User: The target is the cyanophage baseplate Pam3 plug gp18 domain-containing protein from Methylobacteriaceae.

Target sequence: MSGTPQEIPMQPGNRTFGVTLAGKPYLMRQLWNDVADPPFYAIDITPANGDTFADGSTLLAGLPLLTGVDLFGQFGYLGIGGKLVVTSDRDTGEDPTQDGLGVTSRLYFIPD

Starting binder: MLEFEYKRRGSIYLFNVELDDGSKVAFYAYKTKKGKVSLNLMHISSKISFKEFLESNKEFIEEIKELIKKN

Backbone model:
């Protein structure tokens, strides 16, 4: 049974911030990739306070923010304990735009 | 021989590769505005680095790059 979705407050631009997911603190770094065609947002995720993922690693890098998919789907072995999903307020289901992250696109963590 | 799967999500290609020792390499690829293909590590559970993975599998990597350039 899934837990209650937790909105991760986002905003446009390049930022680093802390977030607690399934009771464990992480650092997220969001970056706008303007070299790509088309451009997109990606995030790095690292356990906070010198902690590690379940496999002992310390970085999940460059996770592209893509609408409607479980961004952690292939990383269950890291033990984060939920799904990470981007939604769009627009009927097109678009991926986050440069100015739309936290505005028309939202990020949710859904605990297992 | 590499065991791998990939998914295309718009212009981004998401790869999962399993090495002979059971370790995993997850990376994604996209075409740059200059038309070059960029490969970007997401996670590697092996003792080798992503650089070593790329150097050890050049034929596989070149095939991926050509596939993406054509699309």
């Amino acid at each position: 049974m899934s837990g209650t979705p937790q909105e991760i407050p986002m905003q446009p631009g390049n930022r680093t911030f802390g977030v607690t997911l399934a009771g464990k603190p992480y650092l997220m770094r969001q970056l706008w990739n303007d070299v790509a065609d088309p451009p997109f947002y990606a995030i790095d995720i690292t356990p906070a306070n010198g902690d590690t993922f379940a496999d002992g690693s310390t970085l999940l890098a460059g996770l592209p923010l893509l609408t409607g998919v479980d961004l952690f789907g292939q990383f269950g072995y890291l033990g984060i304990g939920g799904k990470l999903v981007v939604t769009s307020d627009r009927d097109t289901g678009e991926d986050p735009t440069q100015d739309g992250l936290g505005v028309t696109s939202r990020l949710y963590f859904i605990p297992d | 021989m590499l065991e791998f799967e990939y998914k295309r999500r718009g212009s981004i290609y998401l790869f999962n590769v399993e090495l002979d020792d059971g370790s995993k390499v997850a990376f994604y690829a996209y075409k740059t505005k200059k038309g070059k293909v960029s490969l970007n590590l997401m996670h590697i559970s092996s003792k080798i680095s992503f650089k070593e993975f790329l150097e050890s599998n050049k034929e596989f990597i070149e095939e991926i790059k050509e596939l993406i350039k054509k699309n």

Reply: Every structure and effect described here comes from computational prediction, not measurement.

User: Is the binder mutation Asn16Asp a gain or a loss for binding?

Reply: Neither, by prediction. Asn16 hydrogen-bonds to the target's Gln74, whereas aspartate only grazes it, so that bond seems dispensable.

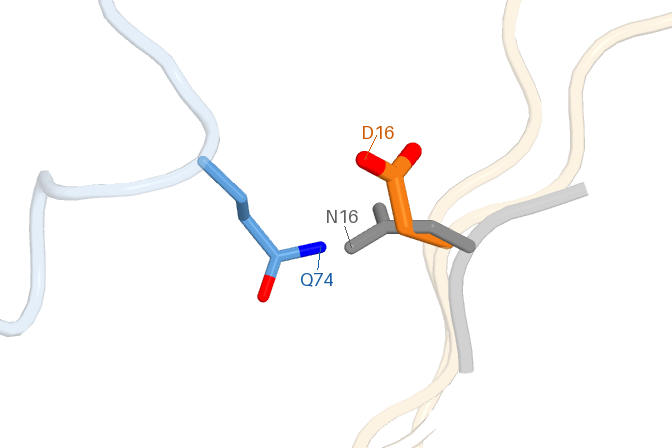
Asn16Asp beside the target's Gln74, with the old side chain gray, the new one orange and target residues blue. Here and below, any dashes link polar atoms that lie close in one sampled model; a bond that most other predictions lack is treated as absent in the text.

User: Is binding worse or better with Thr32Tyr?

Reply: Predicted binding is worse. Thr32 rests against the target's Val35, which the bulkier tyrosine hardly reaches. Two indirect losses may contribute: binder Tyr28's hydrogen bond to the target's Gly62 backbone, and binder Lys33's salt bridge to target Asp34.

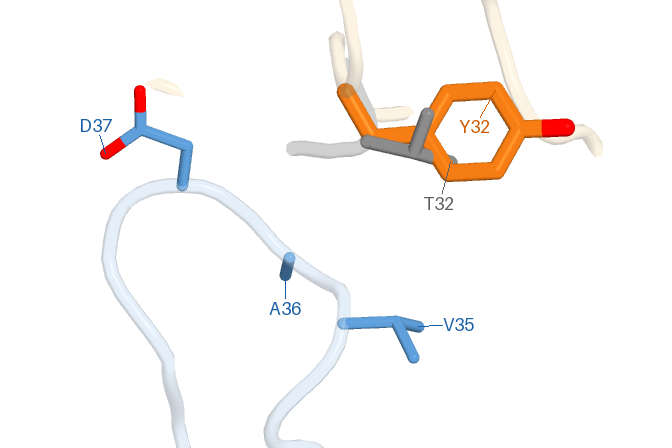
Thr32Tyr with the target's Val35, Ala36 and Asp37.

User: Does combining Gly10Arg, Ala26Phe, Lys31Arg and Ser45Thr lose or gain affinity?

Reply: It gains predicted affinity and becomes the parent. Where glycine has no lasting contact, Arg10 forms a salt bridge with the target's Asp95 and a hydrogen bond to its Gly93 backbone. Phe26 covers target Gln74, Phe75 and Tyr77, while alanine reaches only Phe75. Thr45 also meets Tyr77, and Arg31 keeps the backbone bond to target Asp37. Charge pairing and aromatic packing plausibly help, but no single mutation can take the credit.

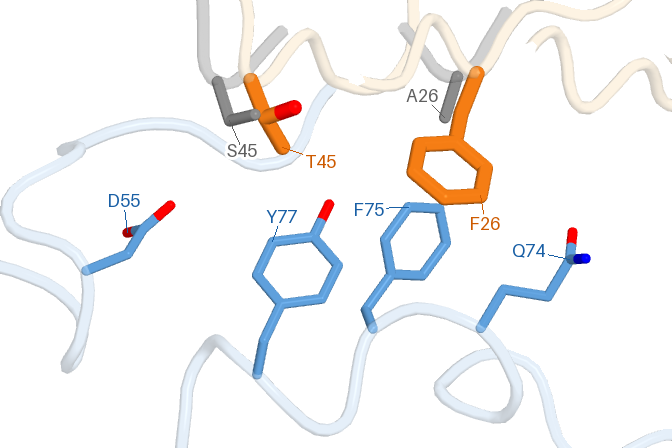
Ala26Phe and Ser45Thr with the target's Asp55, Gln74, Phe75 and Tyr77.

User: After Arg10Ser, Asn16Asp, Phe26Val and Met42Asn, does the binder attach better?

Reply: No, it is expected to attach about as before. Ser10 replaces the salt bridge to target Asp95 with a hydrogen bond, and Val26 loses target Tyr77. Asn42 gives up target Leu63 but adds a hydrogen bond to the Ala61 backbone. The new bonds may offset the losses.

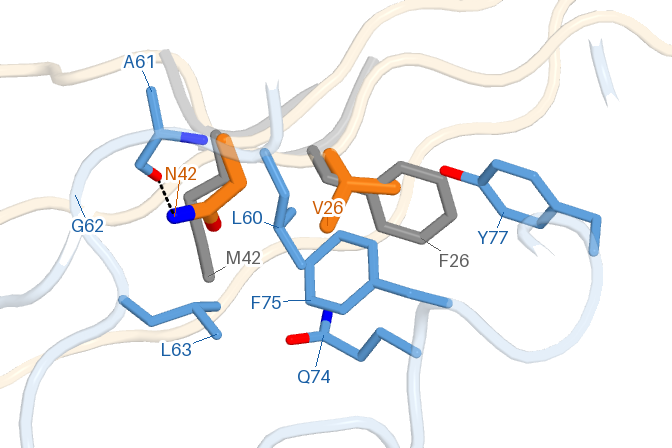
Met42Asn and Phe26Val with target residues including Ala61, Leu63, Phe75 and Tyr77.

User: How do Arg10Glu, Ser11Glu, Tyr30Thr and Thr32Arg affect the bound state?

Reply: The modelled bound state is greatly destabilised. Glu10 puts a negative charge beside the target's Asp95, probably repelling it. Thr30 loses the hydrogen bond to target Asn33, Arg32 only brushes target Val35, and binder Lys33 loses its salt bridge. The blame may be shared.

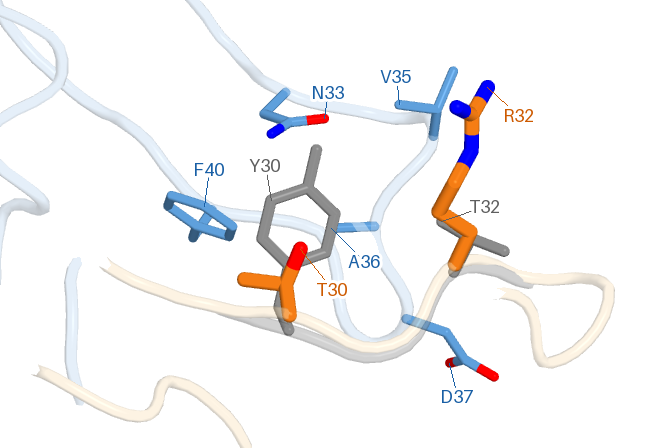
Tyr30Thr and Thr32Arg with the target's Asn33, Val35, Ala36, Asp37 and Phe40.

User: Is Arg9Ile a gain or a loss?

Reply: A predicted gain, and this variant becomes the parent. Isoleucine keeps the contacts with the target's Leu66 and Val69, and probably suits that hydrophobic pair better than a charged side chain. Binder Arg10 takes over Arg9's hydrogen bond to the target's Thr67 backbone, releasing Gly93, and binder Ile12 now reaches Leu66 too.

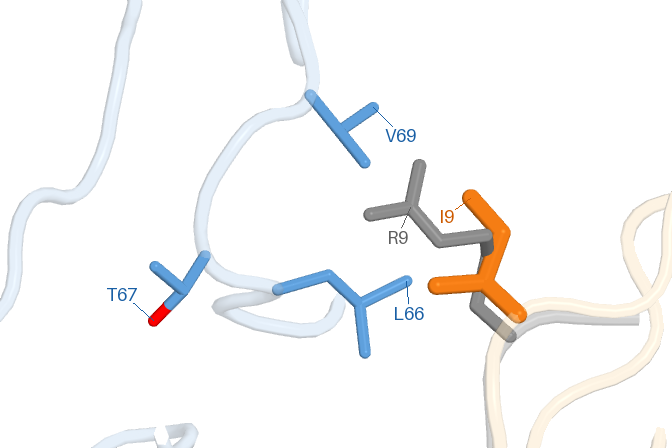
Arg9Ile with the target's Leu66, Thr67 and Val69.

User: Is binding worse or better with Leu14Met, Asn16His, Tyr30Thr and Thr32Ile?

Reply: Worse, in the prediction. Met14 and His16 change little, and Ile32 adds contact with target Ala36. The short Thr30, however, loses the bond to target Asn33 and most of the packing against Ala36 and Phe40, while binder Lys33 loses its salt bridge and packing. Those losses are plausible causes.

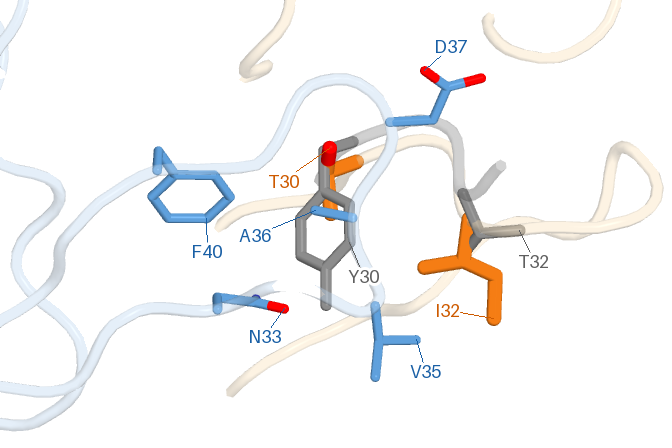
Thr32Ile and Tyr30Thr with the target's Asn33, Val35, Ala36, Asp37 and Phe40.

User: Does Ser38Asp lose or gain affinity relative to the parent?

Reply: Computed affinity stays about level. Serine has no lasting target contact and aspartate only skims the target's Val35, suggesting a peripheral position.

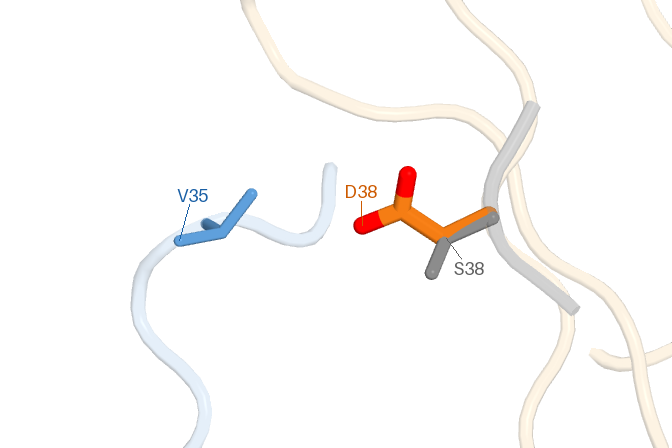
Ser38Asp near the target's Val35.

User: Does the binder attach better after Ile12Tyr, Phe26Met, Tyr28Trp and Leu41Lys?

Reply: No, it is predicted to attach far less well. Tyr12 loses the target's Pro64 and reaches Pro38 instead, while Trp28 lies against target Phe40 and Pro64. Met26 and Lys41 keep their predecessors' contacts. Two enlarged side chains beside Phe40 may fit poorly, though the contacts don't clearly explain so large a drop.

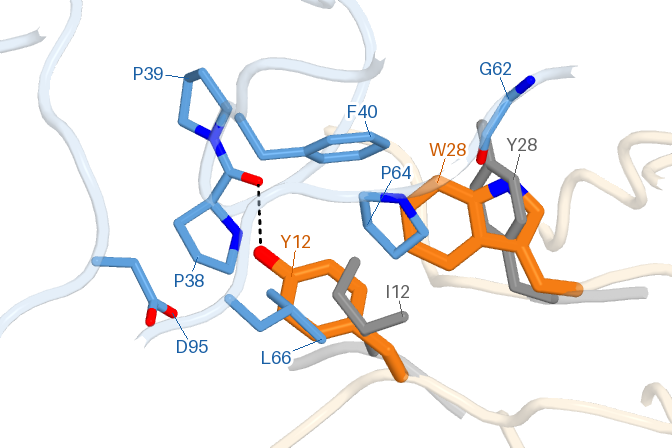
Ile12Tyr and Tyr28Trp with target residues including Pro38, Phe40, Gly62 and Pro64.

User: What do Phe26Tyr, Arg31Lys, Lys33Phe and His43Leu do to the bound state?

Reply: They are predicted to destabilise it. Tyr26 and Lys31 preserve their contacts. Phe33 loses the salt bridge and hydrogen bond to the target's Asp34, and Leu43 loses hydrogen bonds to its Ser57 and Tyr77. Both still pack, which suggests that hydrophobic contact cannot replace these polar links.

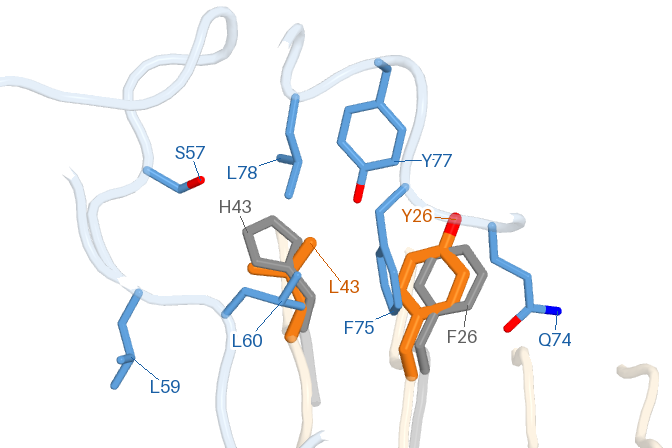
His43Leu and Phe26Tyr with target residues including Ser57, Phe75, Tyr77 and Leu78.

User: Is Leu14Phe a gain or a loss?

Reply: A wash, by prediction. The ring keeps the target's Pro64 and adds its Leu66, but the extra contact brings no evident benefit.

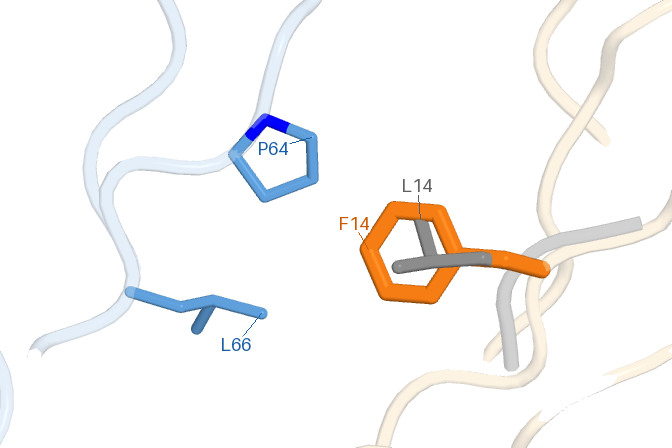
Leu14Phe with the target's Pro64 and Leu66.

User: Is binding worse or better with Met1Gly, Tyr13Phe, Asn40Lys and Ser56Glu?

Reply: Modelled binding is essentially unchanged. None of these positions consistently touches the target, before or after.

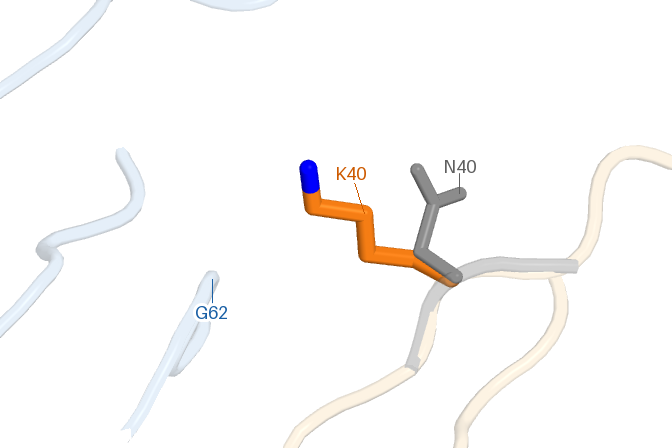
Asn40Lys near the target's Gly62.

User: Does Glu5Lys lose or gain affinity?

Reply: Neither is predicted. Both side chains lack a lasting target contact, which probably explains why reversing the charge is tolerated.

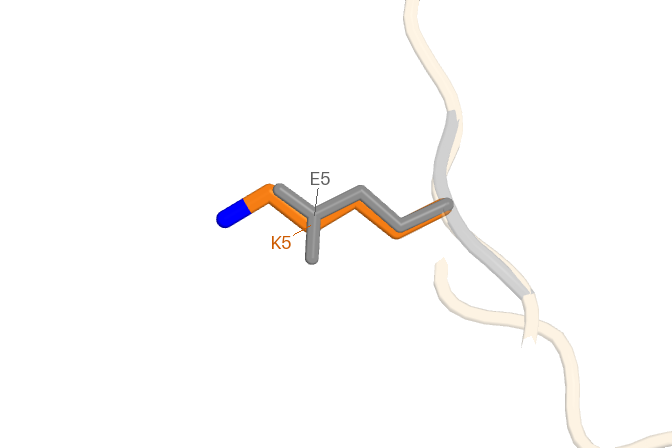
Glu5Lys, with no target residue close enough to draw.

User: Does the binder attach better after Ile12Ala?

Reply: No, predicted attachment is far weaker. From the second strand, Ile12 nestles against the target's Phe40, Pro64 and Leu66, and alanine holds none of them. Binder Arg10 also loses its bond to target Thr67. As a lone mutation, this is good evidence that the hydrophobic patch needs filling.

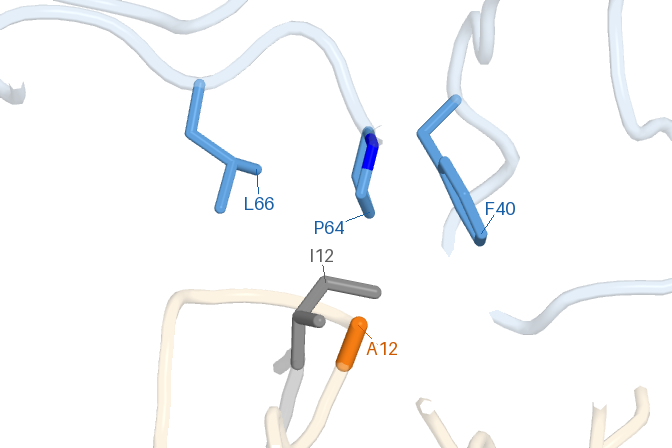
Ile12Ala with the target's Phe40, Pro64 and Leu66.

User: How do Phe26Asn, Tyr30Trp, Met42Phe and Thr45Met affect the bound state?

Reply: It is strongly destabilised in the model. Asn26 trades packing against the target's Gln74 and Tyr77 for hydrogen bonds, Trp30 loses the bond to target Asn33, and Met45 leaves Tyr77. Phe42 broadens its contacts. Stripping packing from the target's aromatic patch may contribute, but the effects cannot be separated.

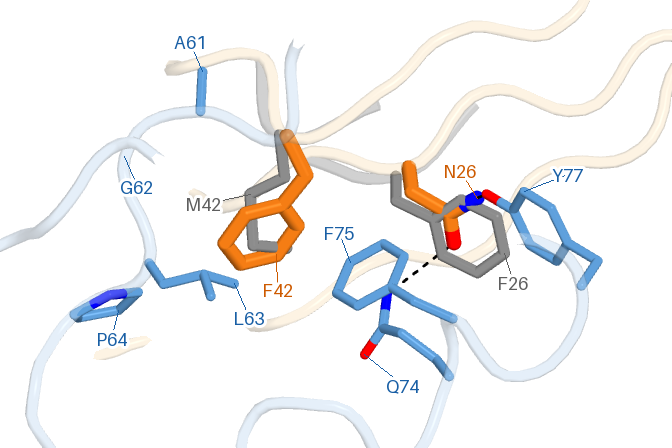
Met42Phe and Phe26Asn with target residues including Pro64, Gln74, Phe75 and Tyr77.

User: Is Met42Phe alone a gain or a loss?

Reply: Neither, as computed. It keeps the backbone bond to the target's Ala61 and the contact with Phe75, adding Gly62, Leu63 and Pro64, while binder Ile12 loses Pro64. The previous variant's drop therefore probably involves its other mutations.

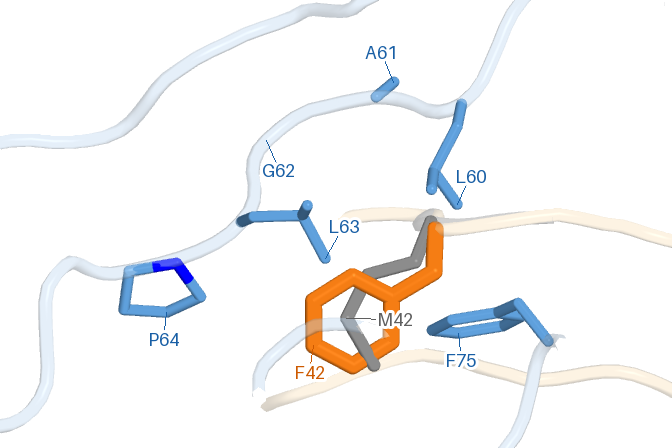
Met42Phe with the target's Leu60 through Pro64 and Phe75.

User: Is binding worse or better with Arg10Glu, Leu14Gln, Phe26Tyr and Tyr28Phe?

Reply: Predicted binding is much worse. Glu10 again replaces the salt bridge to target Asp95 with a like charge, and polar Gln14 scarcely meets target Pro64. Both aromatic swaps keep their contacts. Since the Ser10 variant is tolerated, repulsion seems a likelier cause than the missing bridge alone.

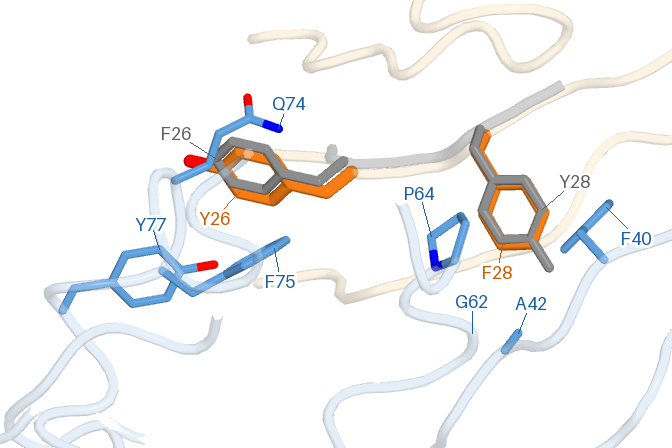
Tyr28Phe and Phe26Tyr with target residues including Phe40, Pro64, Phe75 and Tyr77.

User: Does Arg31Val lose or gain affinity?

Reply: Expected affinity is about the same. This position bonds to the target's Asp37 backbone to backbone, which valine can do too.

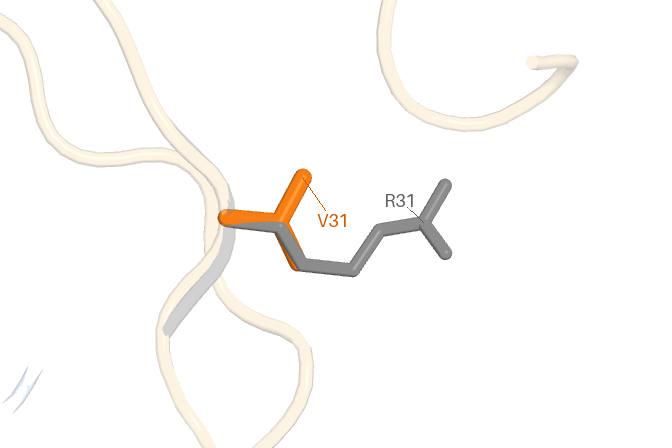
Arg31Val, with no target residue near enough to show.

User: Which design is best overall?

Reply: The variant carrying Arg9Ile, Gly10Arg, Ala26Phe, Lys31Arg and Ser45Thr. It is predicted to bind far better than the start, with a confidently modelled interface.

Final binder: MLEFEYKRIRSIYLFNVELDDGSKVFFYAYRTKKGKVSLNLMHITSKISFKEFLESNKEFIEEIKELIKKN

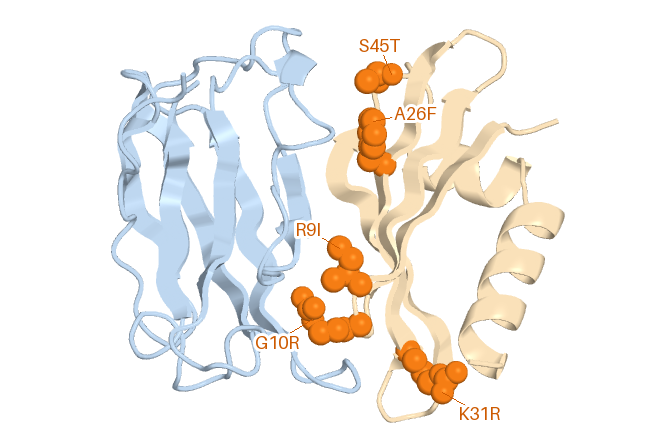
The final complex, with the target pale blue, the binder pale orange and side chains that differ from the start as orange spheres.

User: What does this target want from a binder?

Reply: The predictions favor hydrophobic cover for the target's Phe40, Pro64, Leu66 and Val69. Binder Ile12 and Ile9 have the clearest support, with Leu14 and Tyr28 packing alongside. Binder Phe26 and Thr45 cover the patch around target Phe75 and Tyr77, though a variant with Val26 is tolerated.

They also favor polar partners, mostly on evidence from combined mutations: binder Arg10 for target Asp95, Tyr30 for target Asn33, Lys33 for target Asp34, and His43 for target Ser57 and Tyr77. Binder positions 31 and 42 bond through their backbones and accept varied side chains.

In the binder, the predictions argue against alanine at 12 and tyrosine at 32. Less directly, they disfavor a negative charge at 10, replacing Tyr30, enlarging 12 and 28 together, and making both 33 and 43 purely hydrophobic.